Researcher: The target is a bacterial EVE domain-containing protein: MACWLFKSEPDEYSIADLQRDKTTVWNGIRNYQARNFLRDEVAVGDEVLFYHSSCKPTAVAGLAKVVRGAYPDPSQFDPSSPYYDAKSKPEAPRWVCVDIAFKAAFKHPVTLDRIKATPALSEMLLVKQGRLSIQPVTEDQSKQVQSLAK

The starting minibinder is: SEKEREFEEFLEAMYGLIRESLRKGRLNYAEGWVRYLEDSERKRGFPPEYAAQLARLRRAVEEARRRERERRRRQ

All structures and binding outcomes here are computed, not measured.

Tell me whether M14→F, N28→L and Y29→S leave the binder holding the target better or worse than the starting design. Binder M14 grazes target P74 and F77, N28 rests on target R68, and Y29 on target Y71 and P72.

Modeller: Far worse, by prediction, so the starting design stays the baseline. No reliable pose emerges. Serine probably cannot replace tyrosine's packing against two target rings, though the mutations aren't separated.

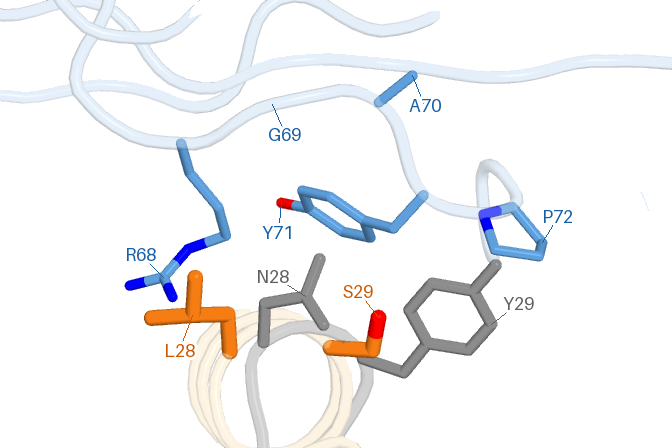
Y29→S and N28→L on the baseline pose near target R68, Y71 and P72, with old side chains gray, new ones orange and target residues blue. Dashes in these pictures mark polar contacts in a single prediction; the text follows the consensus of the predictions, so the two can differ.

Researcher: Do F10→M, N28→W and R35→T sacrifice binding strength? Binder F10 covers target F77, D78 and P79, while N28 and R35 neighbour target R68.

Modeller: Yes, predicted strength collapses, leaving no dependable pose. Threonine removes a positive charge near another, but lost aromatic packing or tryptophan's bulk may outweigh that relief.

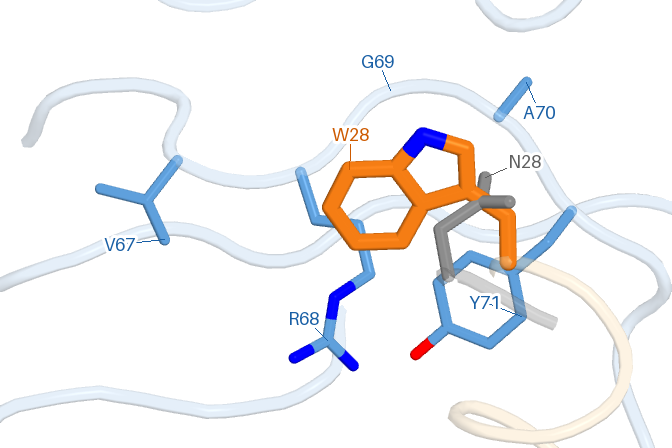
N28→W beside target R68, G69 and Y71.

Researcher: With F10→L, Y29→L and Y36→R, do we lose affinity? All three rings touch the target, with Y36 contacting target P74 and S75 and hydrogen-bonding to target D78.

Modeller: Yes, computed affinity falls steeply, and placement is uncertain. The replacements probably lack the broad, flat faces that suit this proline-rich surface.

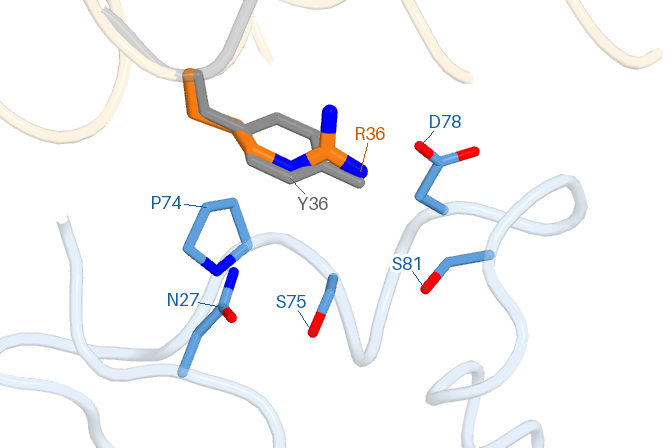
Y36→R on the baseline pose, near target P74, S75 and D78.

Researcher: Explain how F10→I, M14→F and Y36→F change binding. The original residues lie along target P74 to P79.

Modeller: They severely erode modelled binding, with no convincing pose. Phenylalanine lacks the hydroxyl that bonds to target D78, although losing binder F10 could matter as much.

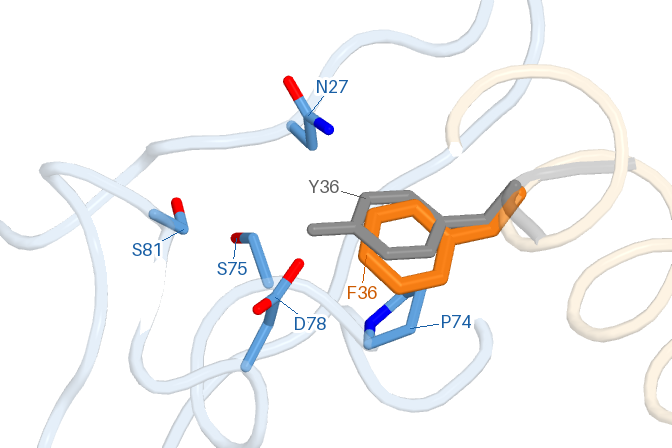
Y36→F on the baseline pose, near target P74, S75 and D78.

Researcher: Evaluate E6→R, L17→V and N28→Y against the baseline. The originals touch target P79, P90 and R68, respectively.

Modeller: This mutant is expected to underperform badly. Binder V17 keeps target P90, and Y28 keeps target R68 while adding a hydrogen bond to target G69's backbone. Binder M14 also settles against target F77. However, binder R6 only brushes target P79, F7 leaves target S80, and W33 leaves target Y71. Those losses may outweigh the gains.

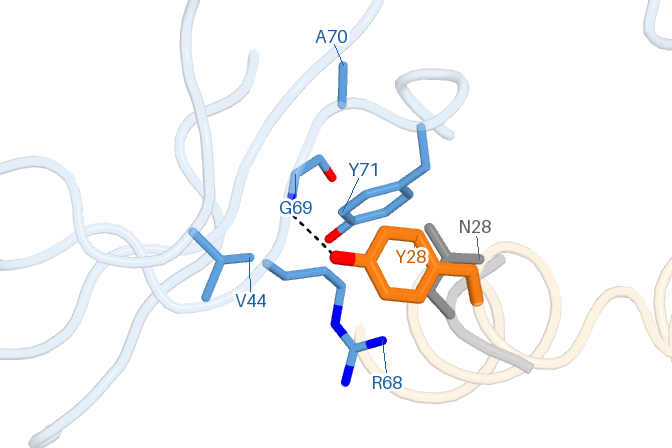
N28→Y beside target R68 and G69.

Researcher: Are G32→V, W33→I and R44→Y better or worse for binding? Binder G32 skims target Y71, and R44 target S80. Binder W33 lies against target Y71, P72 and P74, hydrogen-bonding to P72's backbone.

Modeller: Much worse in the prediction, with no trustworthy pose. Isoleucine offers no ring, and valine may crowd the space glycine leaves open.

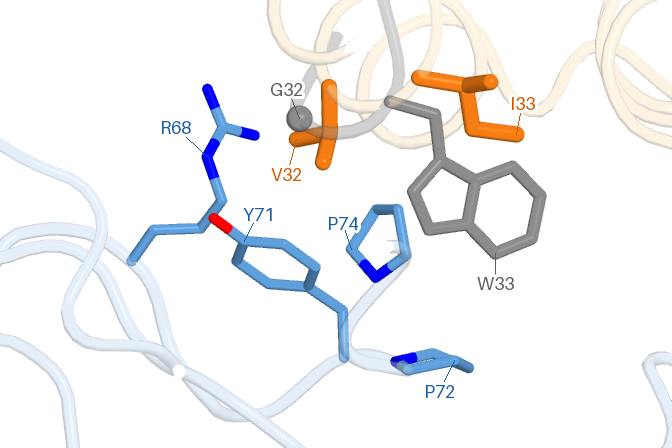
W33→I and G32→V near target Y71, P72 and P74.

Researcher: Do E6→P, L17→R and Y36→L sacrifice strength? They replace contacts with target P79, P90 and the patch around D78.

Modeller: Yes, much of the predicted strength goes, and the contacts are unresolved. Proline may disturb the binder's first helix, while leucine cannot supply tyrosine's hydrogen bond.

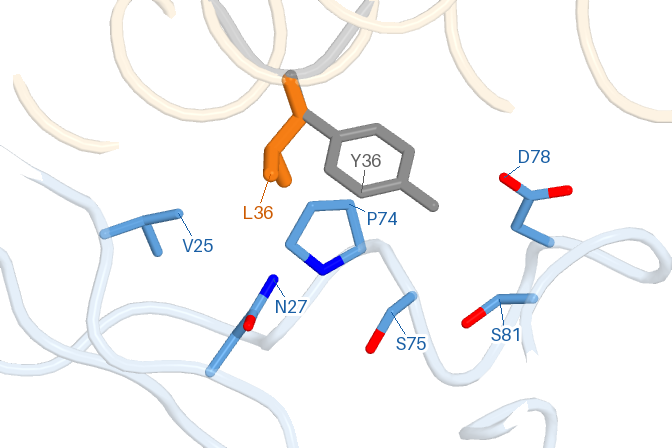
Y36→L on the baseline pose, near target P74, S75 and D78.

Researcher: If we make E6→A, F7→L and Y29→D, do we lose affinity? Binder E6 and F7 meet target P79 and S80, and Y29 meets target Y71 and P72.

Modeller: Yes, expected affinity drops sharply, without a credible pose. A small, charged aspartate seems poorly suited to covering those target rings.

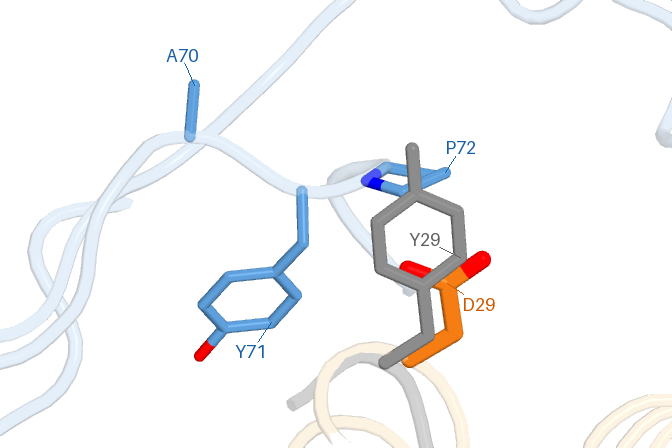
Y29→D beside target A70, Y71 and P72.

Researcher: Briefly, how do F10→A, R35→Y and Y36→R change binding? Binder F10 and Y36 both touch target D78, and R35 sits near target R68.

Modeller: They greatly weaken computed binding, and no clear arrangement appears. Arginine could in principle pair with target D78, but removing two aromatic contacts probably costs more.

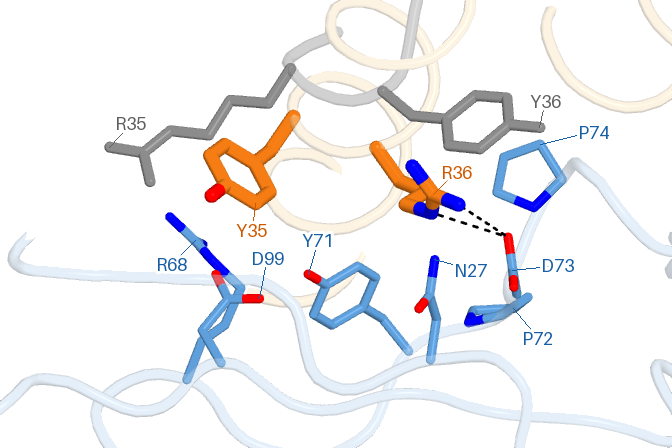
Y36→R and R35→Y near target R68, P74 and D99.

Researcher: Evaluate F10→N, N28→H and Y36→V, which replace the rings around target D78 and a contact with target R68.

Modeller: The mutant is predicted to trail the baseline by far. Its pose is uncertain, but asparagine and valine may be too small to stand in for the rings.

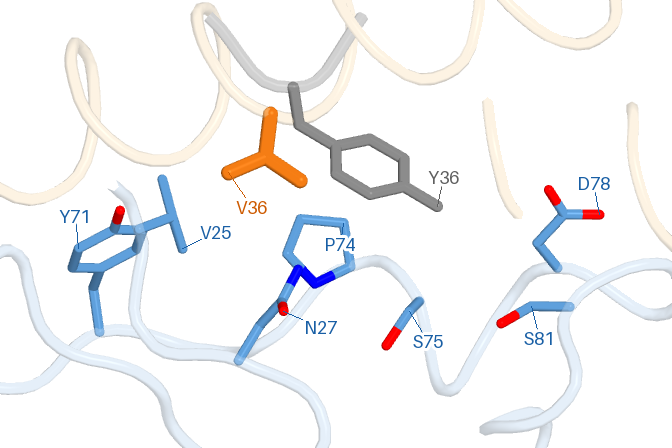
Y36→V near target P74, S75 and D78.

Researcher: Tell me whether the mutant with F7→L, F10→M and N28→G binds the target better or worse than the baseline. The phenylalanines line target F77 to S80, and N28 touches target R68.

Modeller: Far worse as modelled, with no settled pose. Hydrophobicity alone may not replace the rings' shape, and glycine could loosen the binder's second helix.

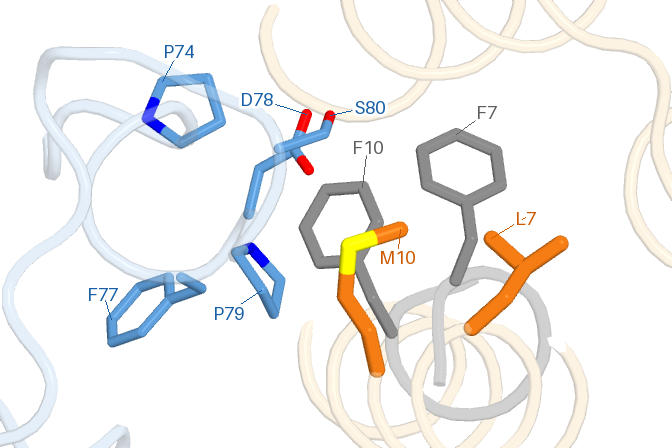
F10→M and F7→L along target F77, D78, P79 and S80.

Researcher: Do A13→L, K24→E and W33→Y sacrifice strength? Binder A13 and K24 have no consistent target contact, while W33 spans target Y71, P72 and P74.

Modeller: No, predicted strength improves, and this mutant becomes the baseline. Binder L13 now reaches target F77 and P90, while E24 still has no lasting partner. Binder Y33 keeps target P72 and P74 but gives up target Y71 and the backbone hydrogen bond, and F7 leaves target S80. Leucine's added hydrophobic packing plausibly contributes, though no mutant isolates it.

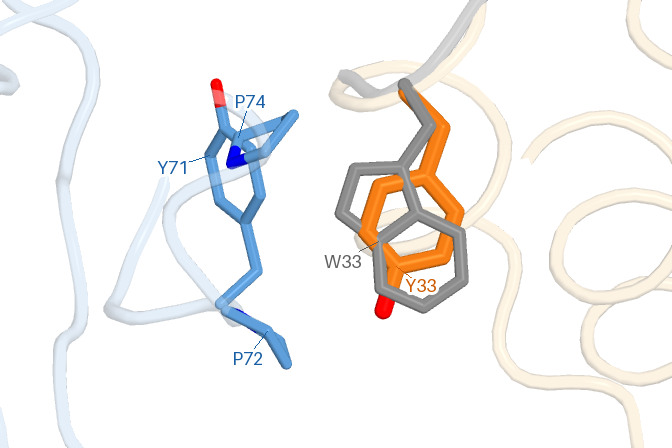
W33→Y beside target Y71, P72 and P74.

Researcher: If we add Y33→R, Y36→F and R65→L, do we lose affinity? Both tyrosines touch target P74, while R65, in the binder's third helix, has no stable target contact.

Modeller: Yes, modelled affinity plunges, and the binder cannot be placed reliably. Losing one tyrosine's ring and the other's hydroxyl may be responsible.

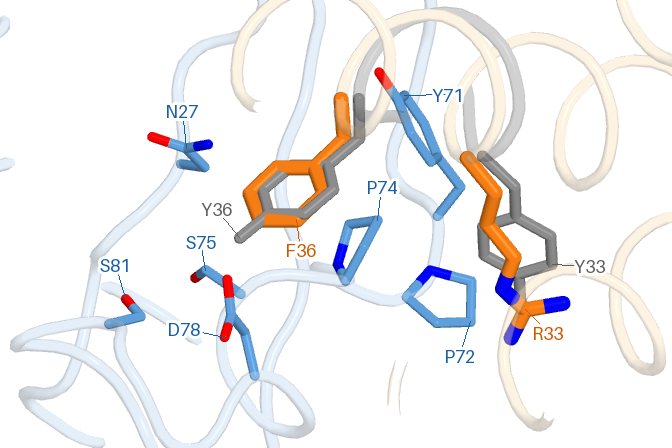
Y36→F and Y33→R near target P72, P74 and D78.

Researcher: Explain how M14→R, R35→E and R44→M affect binding. In this baseline, binder M14 rests on target P74 and R44 grazes target S80. Binder R35, still near target R68, hydrogen-bonds to target T23 and forms a salt bridge with target D99.

Modeller: They erode predicted binding heavily, leaving no firm pose. Glutamate might suit target R68 but repel target D99, and arginine at binder position 14 may put charge into a nonpolar contact.

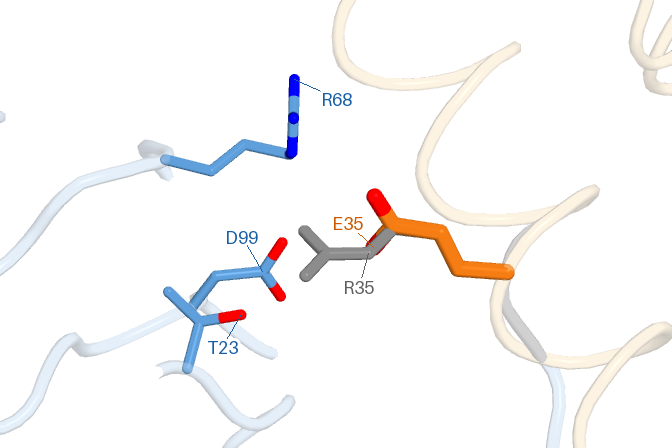
R35→E on the baseline pose, near target T23, R68 and D99.

Researcher: Evaluate E6→G, Y33→N and Y36→R. Binder E6 touches target P79, and the tyrosines cover target P72, P74, S75 and D78.

Modeller: The mutant is expected to fall far below the baseline, with its contacts undetermined. Stripping both rings from target P74 is a likely cause.

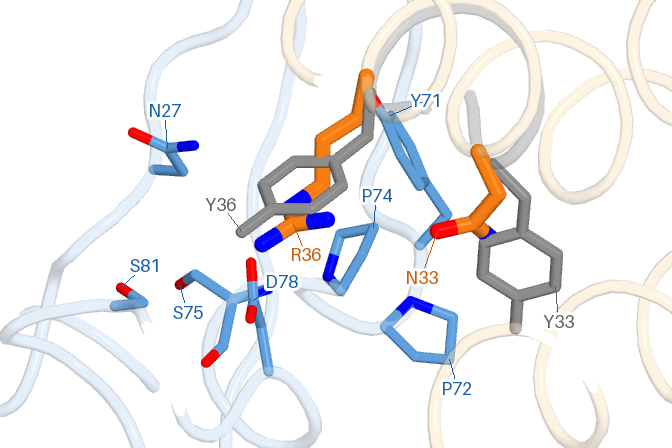
Y36→R and Y33→N on the baseline pose, near target P72, P74 and D78.

Researcher: Tell me whether M14→F, S40→K and R65→Q leave the binder holding the target better or worse than the baseline. Binder M14 contacts target P74, while S40 and R65 have no regular target partner.

Modeller: Better, by prediction, so all three are kept. Binder F14 covers target P74 and F77, K40 forms a salt bridge with target D78, and Y33 gains target F77. Binder E6 and F10 release target P79, and F10 also releases target F77. Aromatic packing and charge pairing probably outweigh those losses. M14→F also appears in two much poorer mutants, so it cannot take the credit alone.

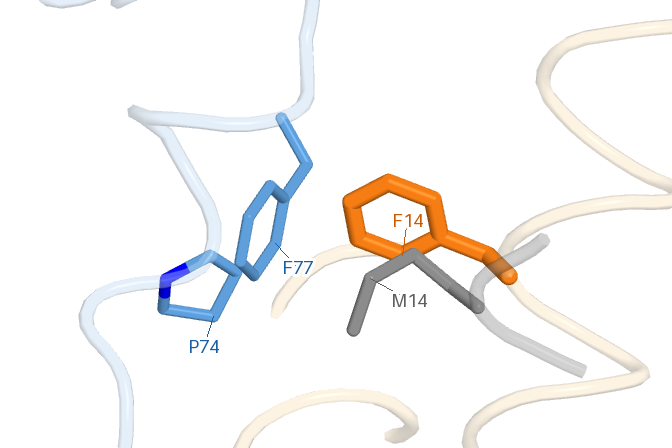
M14→F beside target P74 and F77.

Researcher: Which design is best overall?

Modeller: This one, predicted to bind far better than the start. It carries A13→L, M14→F, K24→E, W33→Y, S40→K and R65→Q: SEKEREFEEFLELFYGLIRESLREGRLNYAEGYVRYLEDKERKRGFPPEYAAQLARLRRAVEEAQRRERERRRRQ

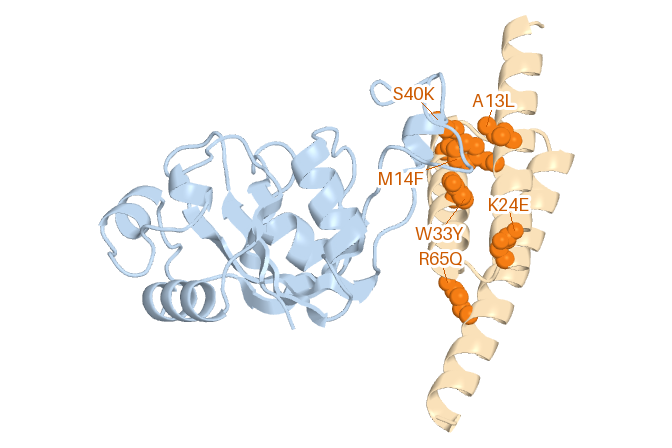
The final complex, with the target pale blue, the binder pale orange and mutated side chains as orange spheres.

Researcher: What does this target want from a binder?

Modeller: The predictions favor aromatic rings over the target's exposed prolines and aromatics: binder Y29 on target Y71 and P72, Y33 on target P72, P74 and F77, and F14 on target P74 and F77. Binder L17 covers target P90, and leucine at binder position 13 appears useful.

Around that core, they favor matched polar groups. Target D78 takes a hydrogen bond from binder Y36 and a salt bridge from binder K40, with binder F10 alongside. Binder N28 hydrogen-bonds to target R68, and binder R35 pairs with target D99.

They disfavor replacing the rings at binder positions 10, 29, 33 and 36 with small, aliphatic or charged side chains, removing Y36's hydroxyl, or reversing R35's charge. Because every mutant combines mutations, each preference remains an inference.